Designing a minibinder against ribosomal protein L18

The target is 50S ribosomal protein L18 from Mesangiospermae.

Target sequence: MVIPPPVRPPRITQYLKPYVLKMHFTNKYVTAQVIHSPTATVASAASSQEKALRPSLETTRDVAAAAKIGKILGERLLLKNIPAVAVHLKREQRYHGKVKAVIDSLTEAGVKLL

Starting binder sequence: SFEEDLEEIRREIREYVRETFRILKSQGDSHEEIVRFIIFMLRMVIKYAPYSRRYKIRIKRFFLESLIEEIEKDENQ

Co-folded model of the target and the binder:
Amino acid sequence: MVIPPPVRPPRITQYLKPYVLKMHFTNKYVTAQVIHSPTATVASAASSQEKALRPSLETTRDVAAAAKIGKILGERLLLKNIPAVAVHLKREQRYHGKVKAVIDSLTEAGVKLL
Amino acid sequence: SFEEDLEEIRREIREYVRETFRILKSQGDSHEEIVRFIIFMLRMVIKYAPYSRRYKIRIKRFFLESLIEEIEKDENQ
């Protein structure tokens, strides 16, 4: 058995913001998910592709759909007692349009951005 | 060393608590709401971060000390 080298304790900053919002926009759908980074698991998600949401969604890919998905995700997060998420925008994402709609609706639902 | 590592952790916790307190207060949160949030974050760190018990005992103290410091500063304004 190989003995691993001594390891410094991990930096605490990696654990101070454990829930990370990820957004994906396709030609057809809006998807938002929150990843619990320490375990690499999906803590909660919402997508306009979900069959259960079909009756409540007028559209699936525009800004209005993005706003609804953000609100739904926020409600799901609070039900799981997840009060805050960090947002790390991809290089191609800016805080406008669909990105803004998801984020703003999430915070209007009561989830904090920290 | 253990104490050098702890001092680095203490500084990072203090900065996190200070900044979080500032942001949440600017959003209209009460002291009670801010305390509840920071205690939640402490519990998440204790649950998921791979620290030994020696570190976790000190980390709990660092969070609480930083939180009290911020409340006292705010009450003195």

All structures and binding effects here are model predictions, and experiments might show something different.

The first round tries Glu12→Asp in the binder's first helix, where the glutamate forms a salt bridge with target Arg11 and rests against target Ile12. Computed against the starting design, the outcome is flat for binding. Aspartate keeps both contacts and adds target Thr13, so a shorter acid appears to serve equally well. The starting design remains the current lead.

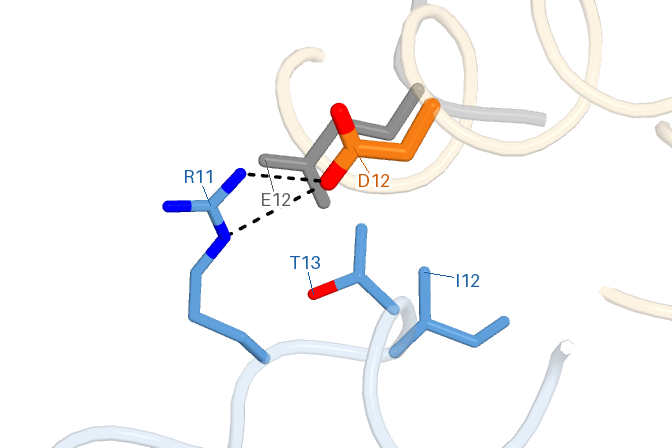
Glu12→Asp, with the old side chain in gray, the new one in orange, and target Arg11, Ile12 and Thr13 in blue. These views use one predicted model apiece and draw its polar contacts as dashes; a bond that most other predictions lack is treated as absent in the text.

Glu12→Tyr replaces the same partner of target Arg11 with an uncharged ring. In the model, this neither helps nor hurts binding. The salt bridge goes, and tyrosine lies against target Ile12 and Thr13. Either the bridge is worth little or the ring makes up for it.

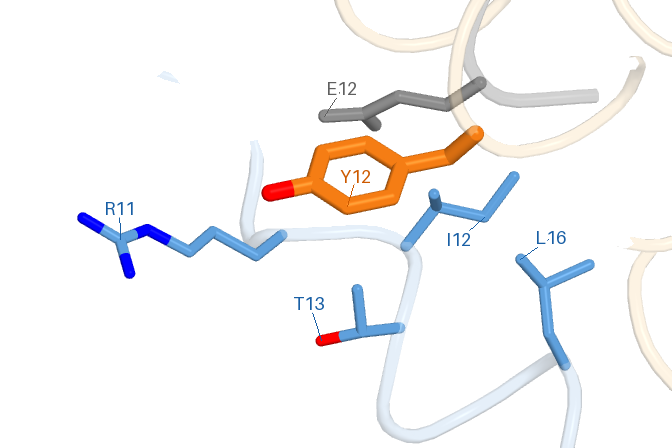
Glu12→Tyr beside target Arg11, Ile12, Thr13 and Leu16.

Further along the first helix, Leu24→Arg changes a residue that touches target Lys112 and Leu114. The predicted outcome, compared with the current lead, is a large loss. Arginine puts its positive charge near that of Lys112, and both it and binder Ile23 lose touch with Leu114. Charge repulsion and lost hydrophobic contact probably share the blame.

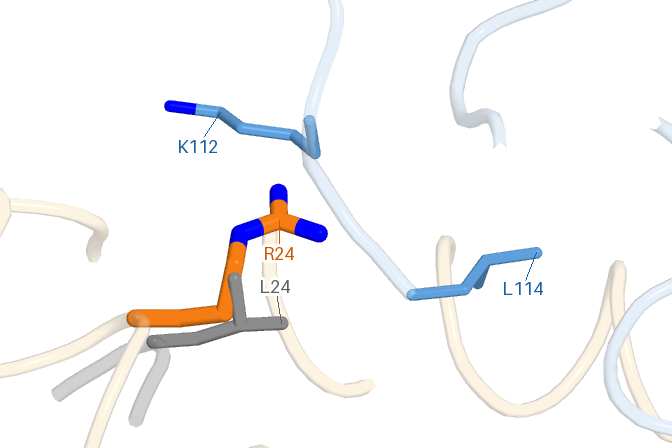
Leu24→Arg with target Lys112 and Leu114.

Glu12→Trp puts the largest side chain in place of the glutamate next to target Arg11 and Ile12. Against the current lead, predicted binding is about equivalent. Like tyrosine, tryptophan gives up the salt bridge and meets target Ile12 and Thr13. With a short acid and bulky rings all faring alike, this position seems tolerant, and Glu12 stays.

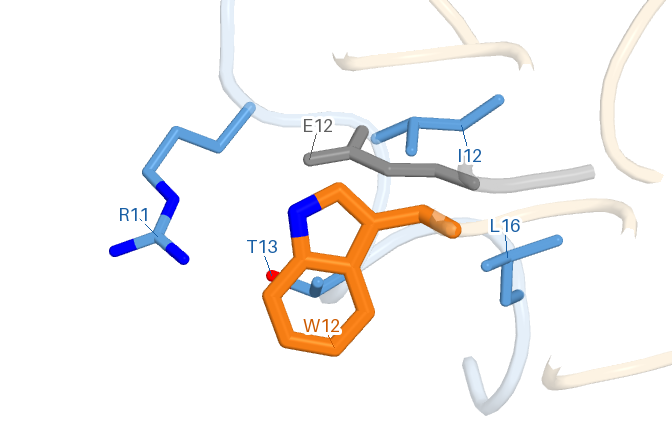
Glu12→Trp near target Arg11, Ile12, Thr13 and Leu16.

In the loop after the binder's second helix, Ala49→Gly removes a methyl group that sits against target Tyr15. The calculations indicate that this strongly disfavors complex formation. The model cannot place the binder reliably, so there are no new contacts to interpret. Glycine may cost both the fit against Tyr15 and some stiffness in the loop.

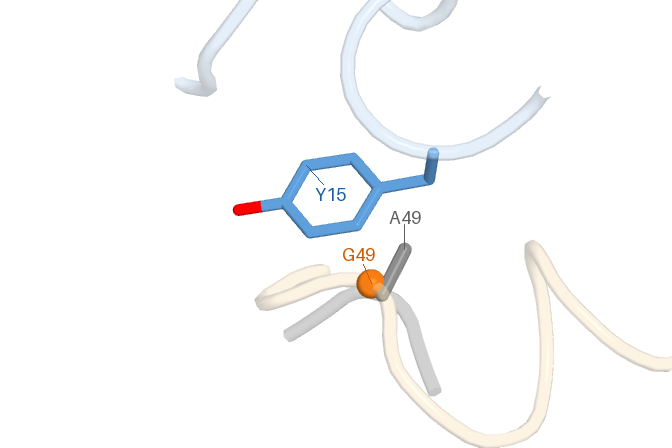
Ala49→Gly with target Tyr15.

Next comes Val45→Trp in the second helix, where valine nestles among target Ile12, Tyr15 and Leu16. The predicted verdict is a severely impaired binder. No trustworthy bound arrangement emerges. A plausible reading is that the large indole ring cannot fit where valine does.

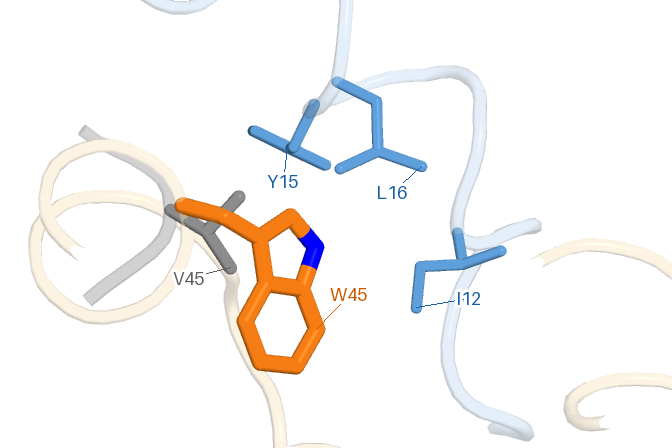
Val45→Trp among target Ile12, Tyr15 and Leu16.

Tyr16→Met exchanges a first-helix ring that leans on target Leu16 for a flexible chain. Computed against the current lead, the result is negative for binding. Methionine still reaches Leu16, while binder Met41 loses target Pro18 and binder Tyr48 gains target Tyr15. The rigid ring may support the surrounding packing better.

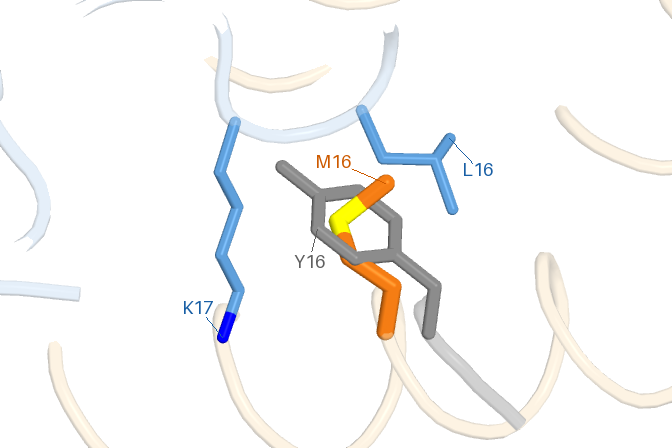
Tyr16→Met alongside target Leu16 and Lys17.

Val45→Leu adds one carbon to the side chain facing target Ile12, Tyr15 and Leu16. This hurts modelled binding badly. Leucine touches the same residues, but contacts vanish elsewhere: binder Asp5 with target Pro9, binder Met41 with target Pro18, and binder Tyr51 with target Pro10. Taken with the tryptophan result, this suggests a tight site where extra bulk disturbs the wider interface.

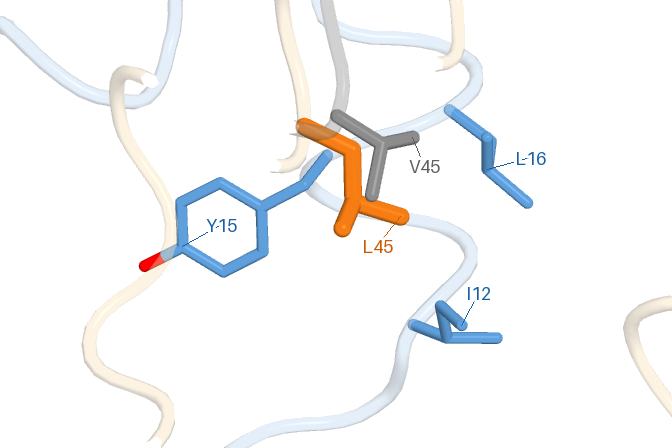
Val45→Leu facing target Ile12, Tyr15 and Leu16.

Met44→Glu alters a second-helix residue that only grazes target Tyr19. With the current lead as the comparison, the predicted outcome is a gain. Glutamate lies against target Pro18 and Tyr19 and hydrogen bonds to target Tyr19 and His36. Binder Phe40 also reaches Tyr19, though binder Phe63 leaves target Leu16. The likely benefit is that a carboxylate accepts hydrogen bonds from tyrosine and histidine far better than methionine can. This variant becomes the current lead.

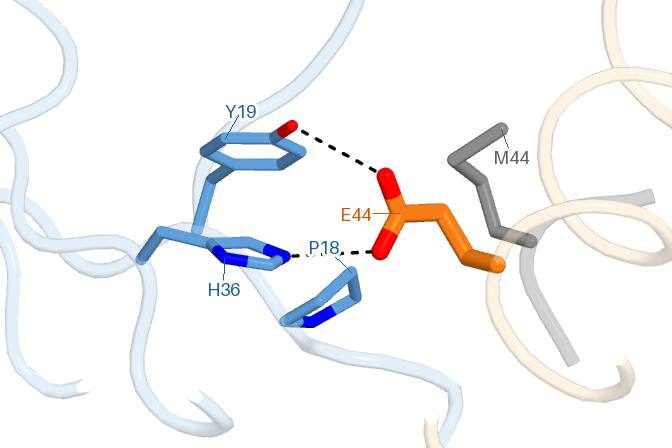
Met44→Glu with target Pro18, Tyr19 and His36.

In the loop between the first two helices, Asp29→Ser replaces an acid that forms a salt bridge with target Lys112. Predicted binding is weaker than for the current lead. Serine hardly reaches the lysine and has no charge to offer it, which suggests that this salt bridge does useful work.

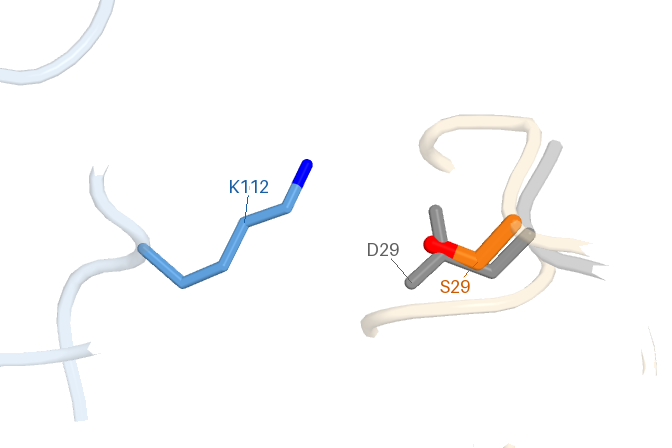
Asp29→Ser next to target Lys112.

Asp5→Phe sits early in the first helix, where the current lead's aspartate touches target Pro9. The calculations find it roughly neutral toward complex formation. Phenylalanine meets target Arg8 as well as Pro9, while binder Ile9 shifts from target Pro9 to target Ile12. The changes may simply balance out, and the mutation is not kept.

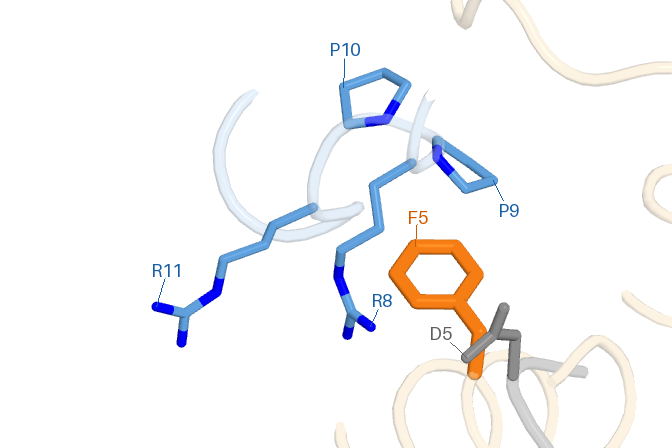
Asp5→Phe beside target Arg8, Pro9, Pro10 and Arg11.

Phe40→Ile changes a second-helix ring that spans target Tyr19 and Pro83. The model's verdict is an impaired binder. Isoleucine keeps only Pro83, and binder Met41 parts from target Leu16. The ring's reach seems necessary to cover this stretch of surface.

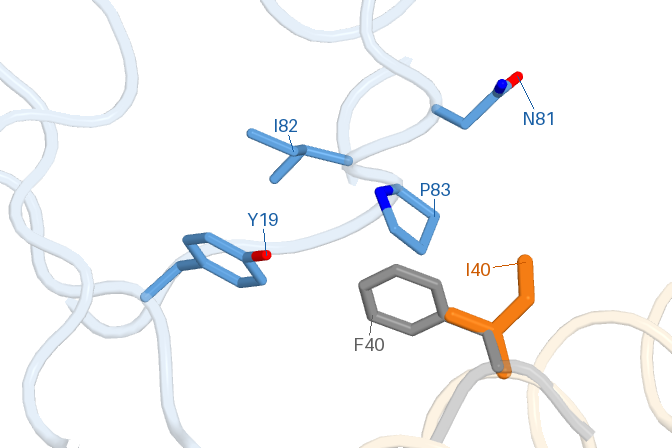
Phe40→Ile with target Tyr19, Asn81, Ile82 and Pro83.

One position along, Met41→Ile replaces a side chain in contact with target Leu16 and Pro18. Computed against the current lead, the outcome is positive for binding. Isoleucine retains only Leu16, and binder Ile9 loses target Pro9, so the contacts do not explain the gain. Perhaps a less flexible side chain gives up less freedom on binding. The current lead now carries Met41→Ile + Met44→Glu.

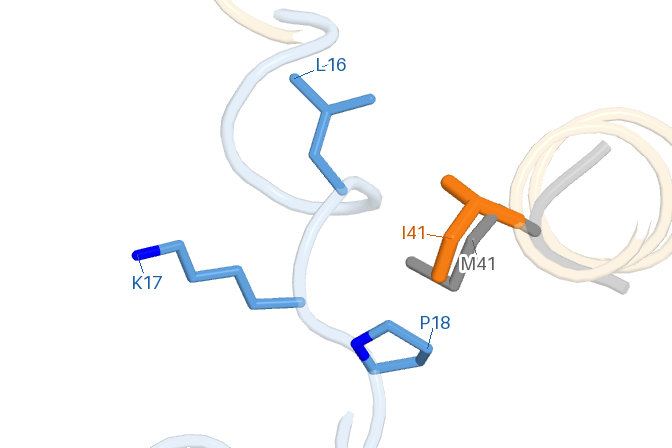
Met41→Ile near target Leu16, Lys17 and Pro18.

Tyr51→Ile falls in the loop after the second helix. The tyrosine lies along target Pro9, Pro10 and Ile12 and hydrogen bonds to the backbone of the latter two. The mutation hurts predicted binding. Isoleucine touches only Pro10 and, among other shifts, binder Glu44 loses its hold on target Tyr19. A purely hydrophobic side chain probably cannot replace a ring whose hydroxyl engages the backbone.

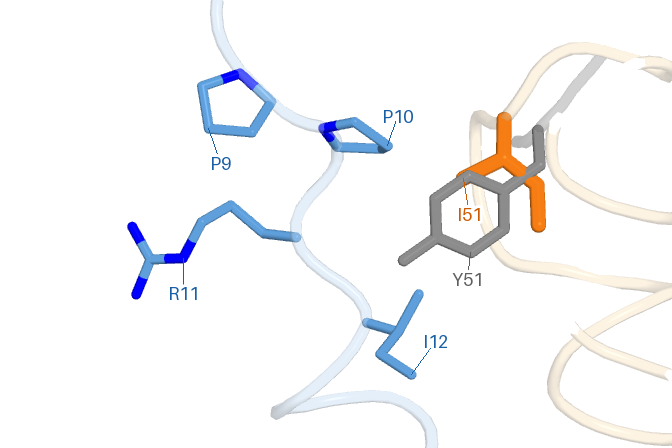
Tyr51→Ile along target Pro9, Pro10, Arg11 and Ile12.

Glu8→Gln neutralizes a first-helix residue that forms a salt bridge with target Arg11 in the current lead. The predicted outcome is a wash. Glutamine only brushes the arginine, suggesting that this bridge adds little, much as at binder position 12. Glu8 is retained.

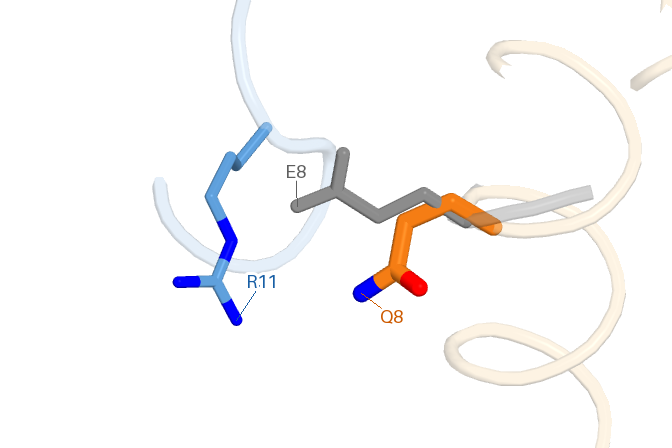
Glu8→Gln with target Arg11.

Glu44→Ala trims the side chain that touches target Pro18 and hydrogen bonds to target Tyr19 and His36. Against the current lead, computed binding is much weaker. Alanine makes no lasting contact with the target, and binder Phe40 loses Tyr19 too. A methyl group apparently has neither the reach nor the polarity for this site.

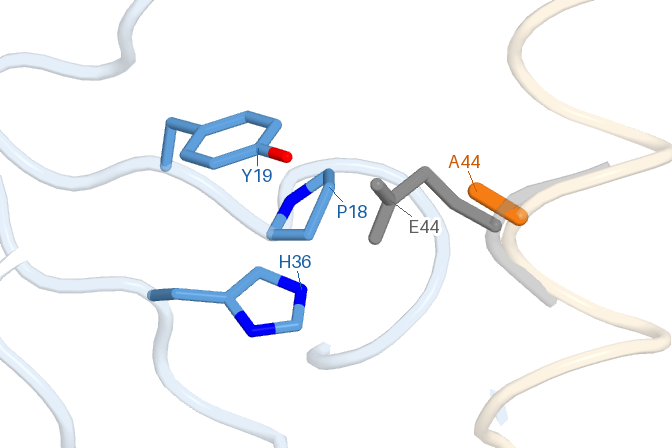
Glu44→Ala opposite target Pro18, Tyr19 and His36.

Tyr51→Asp puts a short acid in place of the loop ring that engages target Pro9, Pro10 and Ile12. The calculations indicate that this strongly disfavors the complex. Aspartate keeps only Pro10, the backbone hydrogen bonds disappear, and binder Glu8 loses its bridge to target Arg11. The drop exceeds that for isoleucine, plausibly because a charge suits this largely nonpolar stretch even less.

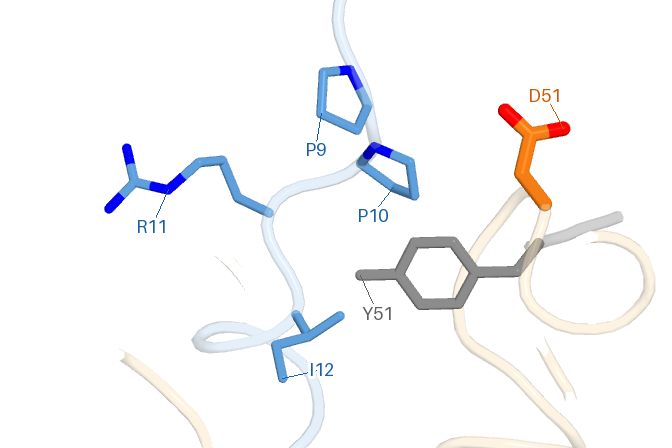
Tyr51→Asp beside target Pro9, Pro10, Arg11 and Ile12.

Glu44→Met returns the partner of target Pro18, Tyr19 and His36 to its starting identity, now with binder Ile41 present. The predicted verdict is an impaired binder. Methionine only skims Pro18 and Tyr19, the hydrogen bonds are gone, and binder Glu8 loses its bridge to target Arg11. This supports the idea that glutamate's polar tip matters, while methionine's length may explain why it fares less poorly than alanine.

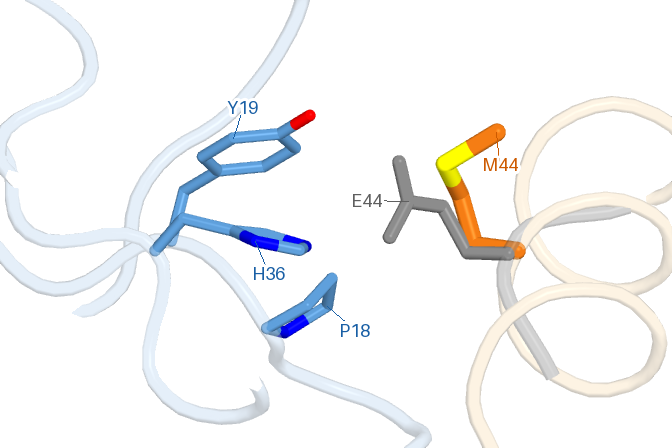
Glu44→Met with target Pro18, Tyr19 and His36.

The best design overall carries Met41→Ile + Met44→Glu. It is predicted to bind far better than the start, and its interface is modelled with confidence.

Final binder sequence: SFEEDLEEIRREIREYVRETFRILKSQGDSHEEIVRFIIFILREVIKYAPYSRRYKIRIKRFFLESLIEEIEKDENQ

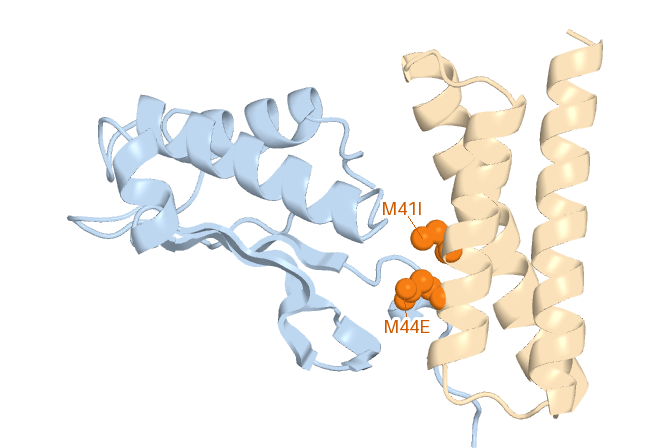
The final complex, with the target in pale blue, the binder in pale orange, and binder Ile41 and Glu44 as orange spheres.

For this target, the predictions favor a closely fitted hydrophobic surface with a few well-placed polar groups. Around target Ile12, Tyr15 and Leu16, they prefer a compact valine at binder position 45, alanine at 49, isoleucine at 41 and an aromatic ring at 16. Binder Phe40 covers target Tyr19 and Pro83, while binder Leu24 supplies a nonpolar side chain against target Lys112 and Leu114. The favored polar anchors are binder Glu44 for target Tyr19 and His36, binder Tyr51 for the target backbone at Pro10 and Ile12, and binder Asp29 for target Lys112.

In the binder, the predictions argue against extra bulk at 45, glycine at 49, a positive charge at 24, removing the rings at 16, 40 or 51, and dropping the acids at 29 or 44. Positions 5, 8 and 12, near target Arg8 and Arg11, tolerate the single mutations tried, but none of those brings a predicted gain.